Fitting a nanobody to the surface of a bacterial thioesterase

The surface that this nanobody covers on a bacterial thioesterase is made of β-strands, neighboring loops and a small piece of helix. It mixes exposed hydrophobic side chains with polar and charged ones. All structures and binding outcomes described here are computer predictions, not measurements.

Target sequence: MFNSKVTIKSLNKLRNNMVGHVGIEFLEVSEGFIKASMPVDERTTQPFGLLHGGASVVLAETLCSVGALLHIDQEDQVAVGQEINANHIKSVKNGLVYGEAKAIHMGKKTHVWETRIVDEENQLICISRMTVAIITKKK

Starting nanobody sequence: QVQLVESGGGLVRTGGSLRLSCAASGSIGEILLFKWYRQAPGLQREWIATILSDGKVTYASSVEGRFTGSRENEETVYLYLNNLEPEDTAVYYCEVIEAGSFGTYWGQGTQVTVSS

Structure prediction before any mutation:
């Protein structure tokens, strides 16, 4: 069940960790959908100055994990990443990239989320799919 | 509805400078990003700069070092265009991304013309 009381402001307060360290900023959240930006700069680039493919995976992992968390009963359940894959389509050297994650499947024990990441000119740079395990808390 | 007004365009000689402004009004939510684009006749729209909520700015390679963006306040940004060349001739557009709203908002643009 989607938590409709969540705001972008409240999500962006939860960035005193890797999410904030790489500069991810949440832009939109709704049922089955979550969007964020990530900068292409010294925090996220590889040695030749292009966006690191792993940074794109951090963005995708973040979107899918938060998305899943917002659609479970957080008192009784946790969402844990189980598998993520990514295909990197195009390199990027500056600006921001924008990730949009959509829920493909939200089952009792698993979610599957798909993330599309685009550059400032809306060109596809990465497509990713993540399986999230939904685990019942003990006690 | 958010409304955007770009201003500050004009005619300048090669090497000249201009300051463009983008003012947003009618916003219901927080404005997260201001983005600058330009479109020269017959070409596709080109991204120039993005100004983040904390005032940091990132630039396209074509203008880095010559153009400077700044955020005046929550609803107004500037783009300083320096060392202008004829290739910089275009209509310059501002785009705003507002928290929690559909899509994005665009202004009508301001014309910059650089003569040789």
């Amino acid at each position: 069940m989607f938590n409709s009381k969540v705001t972008i402001k409240s999500l962006n307060k939860l960035r005193n960790n890797m999410v904030g360290h790489v500069g991810i900023e949440f832009l939109e959240v709704s049922e089955g959908f979550i969007k964020a930006s990530m900068p292409v700069d010294e925090r996220t680039t590889q040695p030749f100055g292009l966006l690191h493919g792993g940074a794109s995976v951090v963005l995708a992992e973040t979107l899918c994990s938060v998305g899943a968390l917002l659609h479970i009963d957080q008192e009784d359940q946790v969402a844990v990443g189980q598998e993520i894959n990514a295909n990197h389509i195009k390199s990027v050297k500056n600006g921001l990239v924008y990730g949009e994650a959509k829920a493909i499947h939200m089952g009792k024990k698993t979610h599957v989320w798909e993330t599309r990441i685009v550059d400032e000119e809306n060109q596809l740079i990465c497509i990713s799919r993540m399986t999230v395990a939904i685990i019942t808390k003990k006690k | 509805q958010v409304q955007l007004v770009e201003s500050g365009g004009g005619l300048v000689r090669t090497g000249g400078s201009l300051r463009l402004s983008c003012a947003a009004s009618g916003s219901i939510g927080e404005i997260l990003l201001f983005k600058w684009y330009r479109q020269a006749p017959g070409l596709q729209r080109e991204w120039i700069a993005t100004i983040l909520s904390d005032g940091k700015v990132t630039y396209a390679s074509s203008v880095e070092g010559r153009f400077t963006g700044s955020r005046e306040n929550e609803e107004t940004v500037y783009l300083y265009l320096n060392n202008l060349e004829p290739e910089d001739t275009a209509v310059y557009y501002c785009e705003v991304i507002e928290a929690g709203s559909f899509g994005t908002y665009w202004g009508q643009g301001t014309q910059v013309t650089v003569s040789s």

Residues are numbered sequentially along each chain, not by an antibody scheme. Each trial is made from and compared with the current lead, initially the starting nanobody.

Trial 1 makes the edit L33I in CDR1, which is predicted to strengthen binding. Binder Leu33 lies against target Leu96 and Tyr98, whereas isoleucine meets target Leu27, and binder Phe102 gains contact with target Phe33. The side chain stays hydrophobic but branches closer to the backbone, a shape that may fit these strands better. This variant becomes the current lead.

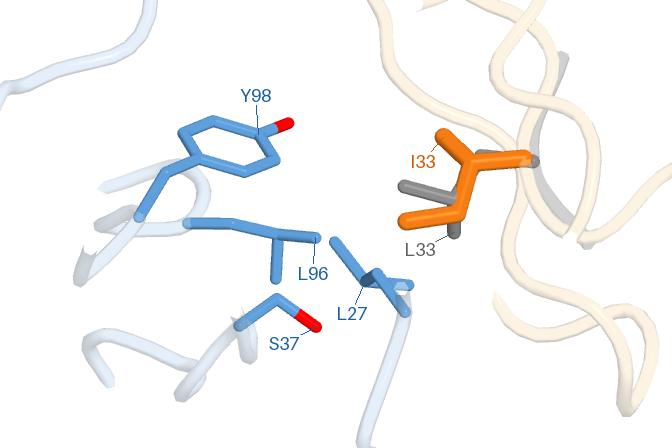
L33I is shown with target Leu27, Ser37, Leu96 and Tyr98, with the old side chain in gray, the new one in orange and target residues in blue. Throughout, dashed lines are the polar contacts of just the one model drawn; the discussion ignores those that don't recur across predictions.

Trial 2, K35H in CDR1, gives a much poorer predicted binder. Binder Lys35 forms a salt bridge with target Glu120, and the variant cannot be placed reliably on the target. Histidine is shorter and mostly neutral, so it probably cannot maintain that pairing.

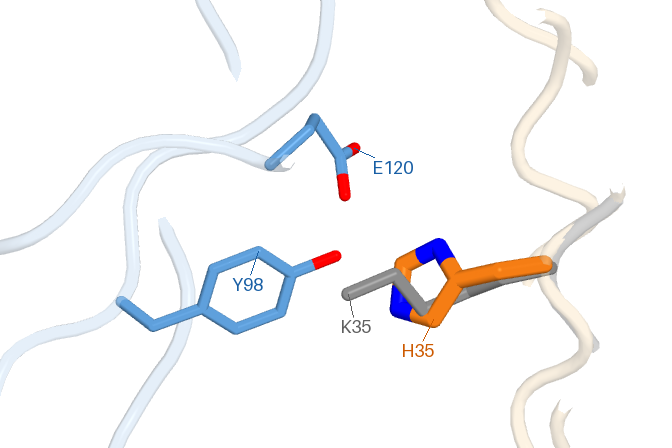
K35H is overlaid on the earlier pose beside target Tyr98 and Glu120.

Trial 3 combines CDR1 and CDR3 edits in L32N/F102Y and is predicted to weaken binding greatly. In the current lead, Leu32 rests on target Leu27, and Phe102 on target Glu28 and Phe33. Both edits add polarity at packing contacts, but the variant's pose is uncertain and their effects cannot be separated.

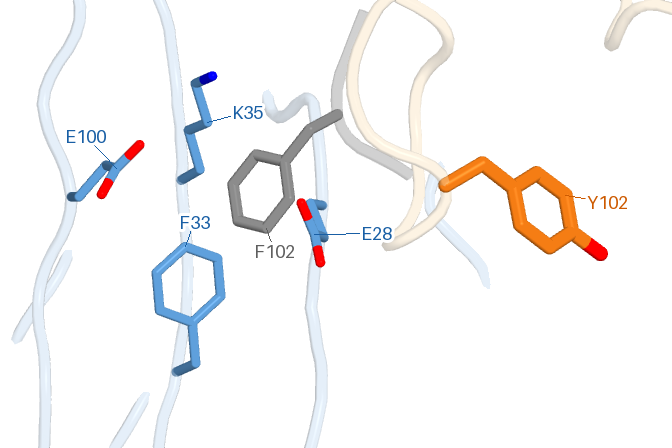
F102Y is overlaid on the earlier pose with target Glu28, Phe33, Lys35 and Glu100.

In trial 4, G100T in CDR3 yields a far poorer predicted binder. Binder Gly100 makes a main-chain hydrogen bond to the backbone of target Leu27, while the variant has no dependable pose. Such a close approach may need glycine's small size or conformational freedom.

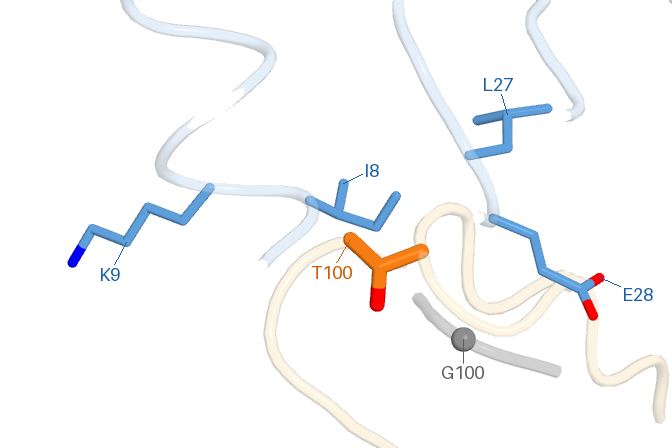
G100T is overlaid on the earlier pose near target Ile8, Lys9, Leu27 and Glu28.

Trial 5 introduces T50V in CDR2, and binding is predicted to weaken. Binder Thr50 touches target Leu96 and hydrogen-bonds to target Glu120. Valine has nearly the same shape but no hydroxyl, which suggests that the hydrogen bond matters, although the variant's placement is uncertain.

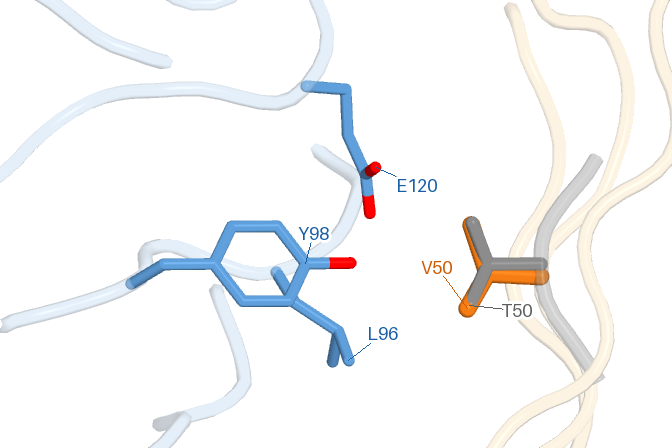
T50V is shown with target Leu96, Tyr98 and Glu120.

Trial 6 tests I33D in CDR1, which is predicted to weaken binding sharply. Binder Ile33 sits against target Leu27, and no reliable complex emerges with aspartate. The likely cost is stripping water from a charged group beside a hydrophobic partner.

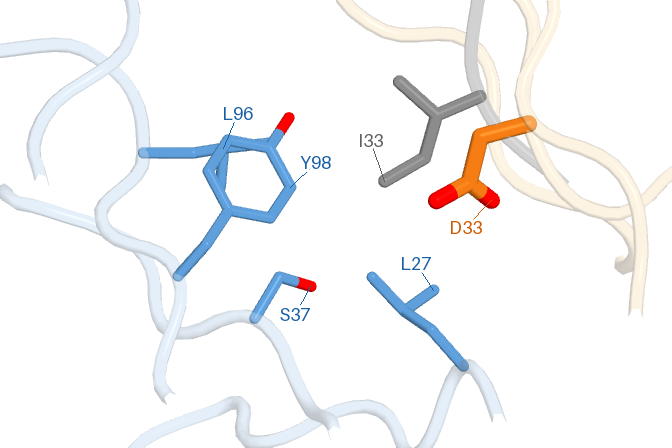
I33D is shown with target Leu27, Ser37, Leu96 and Tyr98.

With K35N in CDR1, trial 7 produces a much poorer predicted binder. Asparagine has neither the charge nor the reach for lysine's salt bridge to target Glu120, and the pose is unresolved. As with histidine, polarity alone appears insufficient.

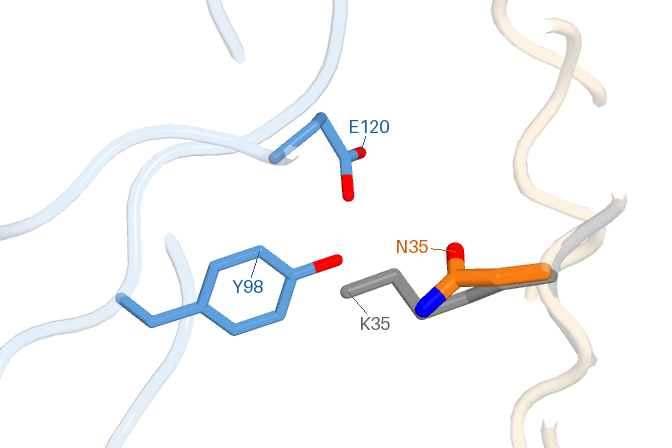
K35N is overlaid on the earlier pose beside target Tyr98 and Glu120.

Trial 8, A99N in CDR3, is predicted to weaken binding substantially. Binder Ala99 nestles against Ile8 in the target's helix. A larger, polar amide may fit this hydrophobic spot badly, though there is no trustworthy pose to show how.

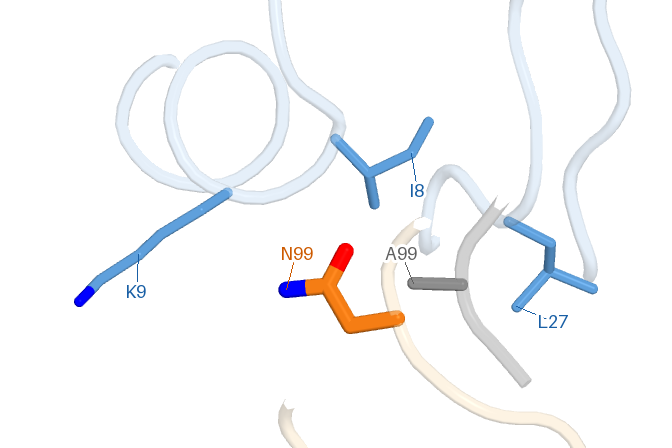
A99N is shown with target Ile8, Lys9 and Leu27.

Trial 9 pairs CDR1 and CDR2 edits in L32A/T58P, giving a far poorer predicted binder. Binder Leu32 contacts target Leu27, while binder Thr58 lies on target Gly95 and hydrogen-bonds to its backbone. Alanine offers less hydrophobic surface, and proline cannot donate a hydrogen bond. The variant has no clear placement, and either edit could be responsible.

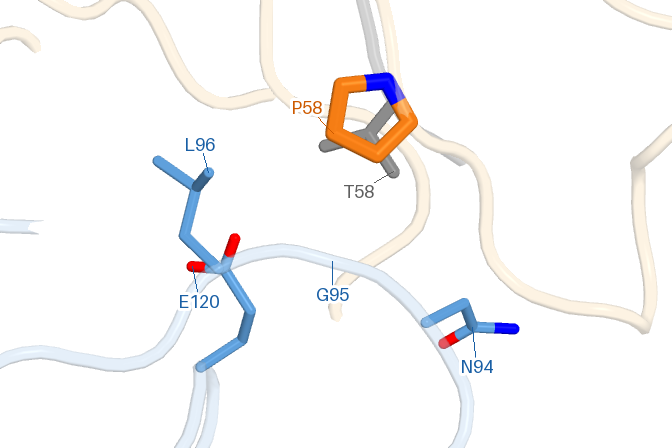
T58P is shown with target Asn94, Gly95, Leu96 and Glu120.

Trial 10, F102R in CDR3, is predicted to strengthen binding greatly. Binder Phe102 lies against target Glu28 and Phe33, yet the arginine holds no consistent target contact in this model. Attraction to the acidic surface around Glu28 is plausible, but the contacts do not explain the gain. The current lead now carries L33I/F102R.

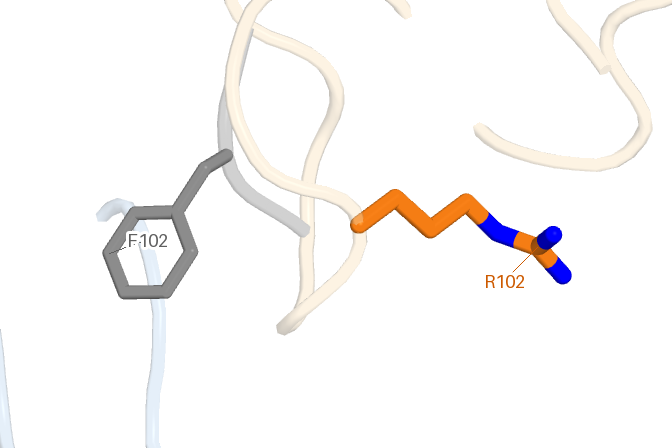
F102R is shown with the old binder overlaid on the new pose and no target residue near enough to draw.

Trial 11 makes T58P alone in CDR2, and the result is a much poorer predicted binder. Proline still touches target Gly95 but loses threonine's hydrogen bond to that backbone. This loss, perhaps with strain from the ring, may explain the result. T58P could thus account for trial 9, leaving the effect of L32A unknown.

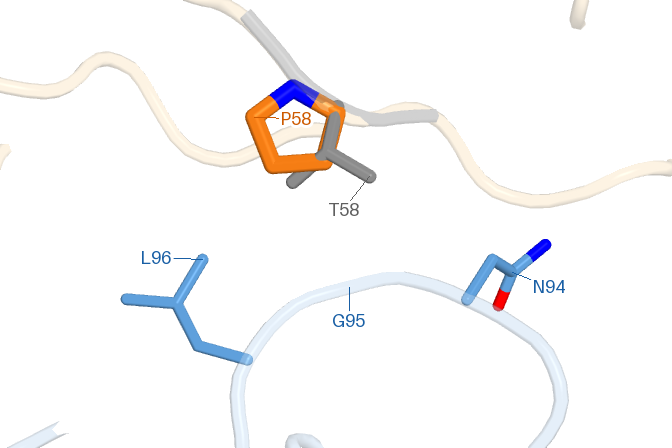
T58P is shown with target Asn94, Gly95 and Leu96.

In trial 12, I97E in CDR3 is predicted to weaken binding severely. Binder Ile97 packs against target Leu27 and Tyr98. Glutamate instead forms a salt bridge with the target's own Lys35, and binder Ala99 loses contact with target Ile8. The new ion pair apparently cannot repay the lost hydrophobic packing.

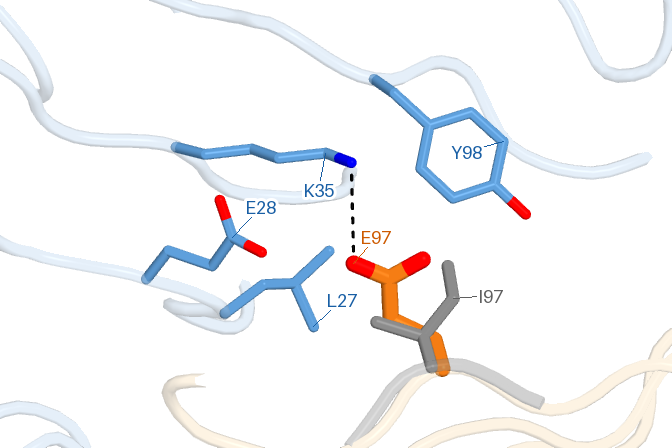
I97E is shown with target Leu27, Glu28, Lys35 and Tyr98.

Trial 13 changes CDR1 and CDR2 with G29N/T58Y and gives a better predicted binder. Binder position 29 has no lasting target contact before or after. Tyr58 gives up threonine's hydrogen bond to target Gly95, but spreads across target Pro39, Asp41, Gly95 and Leu96 and hydrogen-bonds to Asp41. Meanwhile, binder Ile33 leaves target Leu27, and binder Ser53 loses a hydrogen bond to target Glu25. The ring's broader coverage is a plausible cause of the gain, although neither edit is tested alone. Both pass into the current lead.

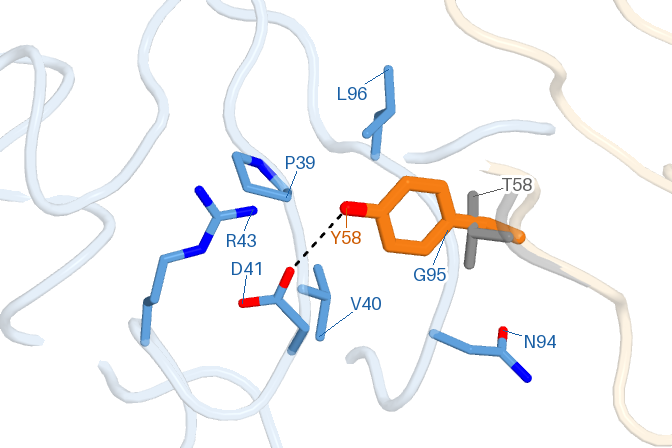
T58Y is shown with target residues including Pro39, Asp41, Arg43, Gly95 and Leu96.

Trial 14 repeats K35H in CDR1 on this background, where it is predicted to weaken binding greatly. Binder Lys35 here both lies against and hydrogen-bonds to target Tyr98, besides pairing with target Glu120. Histidine again leaves the pose uncertain, suggesting that gains elsewhere have not made the lysine dispensable.

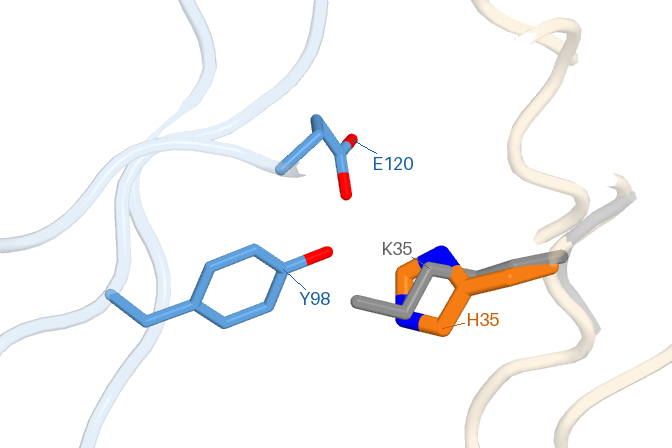
K35H is shown with target Tyr98 and Glu120.

Trial 15, S101R in CDR3, leaves predicted binding essentially unchanged. Serine and arginine both only graze target Glu28, although binder Ile33 regains contact with target Leu27. A positive charge near an acidic residue seems to add little in this marginal position. The current lead keeps Ser101.

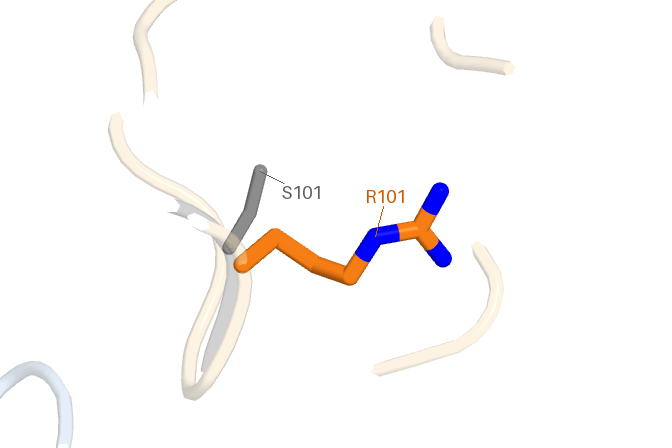
S101R is shown with no target residue near enough to draw.

Trial 16 alters CDR2 and CDR3 with Y58T/R102P, yielding a poorer predicted binder. Threonine recovers its hydrogen bond to target Gly95 but lacks tyrosine's contacts with target Pro39, Asp41 and Leu96. In the current lead, Arg102 now engages the target, with a salt bridge and a backbone hydrogen bond to Glu28, packing against Glu28 and Phe33, and a hydrogen bond to Ser30. Proline merely brushes Glu28. Binder Ile33 returns to target Leu27, but the losses at one or both edited positions presumably outweigh this.

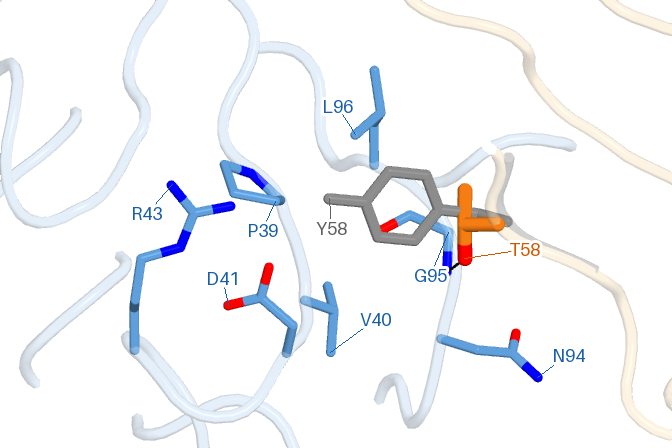
Y58T is shown with target residues including Pro39, Asp41, Arg43, Gly95 and Leu96.

Trial 17 places G100R in CDR3 and is predicted to weaken binding sharply. Glycine's backbone hydrogen bond to target Leu27 disappears, and arginine finds no stable contact in exchange. Together with G100T, this suggests that the loop has trouble accommodating a side chain here.

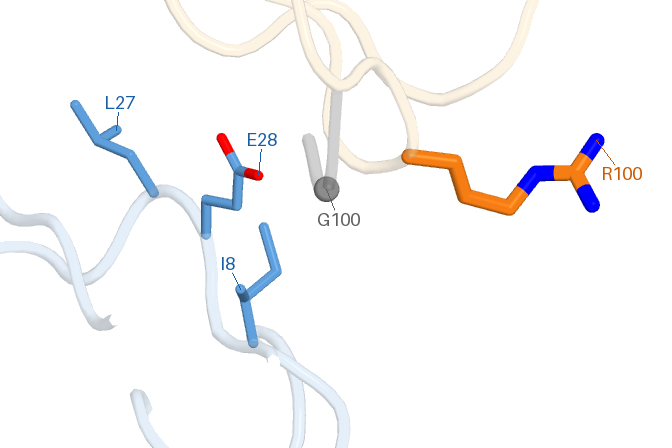
G100R is shown with target Ile8, Leu27 and Glu28.

In trial 18, L52N in CDR2 is predicted to strengthen binding. Binder Leu52 hardly reaches target Leu96, whereas asparagine settles against it. Binder Ile33 gains contact with target Leu27 and Leu96, and binder Ser53 recovers its hydrogen bond to target Glu25, while binder Ser61 loses one to target Asn94. The benefit may come from a small reseating of the loops more than from the amide itself. The edit is kept.

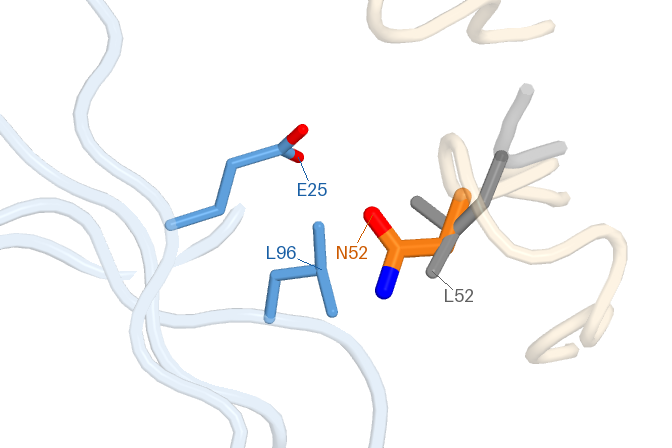
L52N is shown with target Glu25 and Leu96.

The best design overall carries G29N/L33I/L52N/T58Y/F102R and is a far better predicted binder than the starting nanobody, with a confidently modelled interface.

Final sequence: QVQLVESGGGLVRTGGSLRLSCAASGSINEILIFKWYRQAPGLQREWIATINSDGKVYYASSVEGRFTGSRENEETVYLYLNNLEPEDTAVYYCEVIEAGSRGTYWGQGTQVTVSS

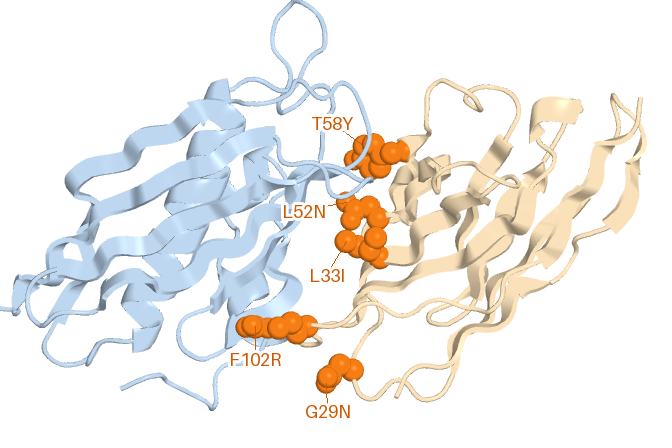
The final complex is shown with the target in pale blue, the binder in pale orange and side chains that differ from the start as orange spheres.

The predictions favor a binder that covers target Leu27, Leu96 and Tyr98 with hydrophobic side chains, here Leu32, Ile33 and Ile97, and meets target Ile8 with the small Ala99. Around target Glu120, they favor the long, positive binder Lys35 and the hydroxyl of Thr50. Framework Tyr37 and Trp47 also contact that target loop, but are untested. Binder position 100 is best left as glycine, bonded to the backbone of target Leu27.

Around this core, the predictions favor asparagine at binder position 52 and arginine at 102, near target Glu28. Tyrosine at 58, reaching toward target Pro39 and Asp41, is favored in the company of binder Asn29. They argue against acidic residues at binder positions 33 and 97, shorter neutral residues at 35, loss of the hydroxyl at 50, proline at 58 and added bulk at 99 or 100.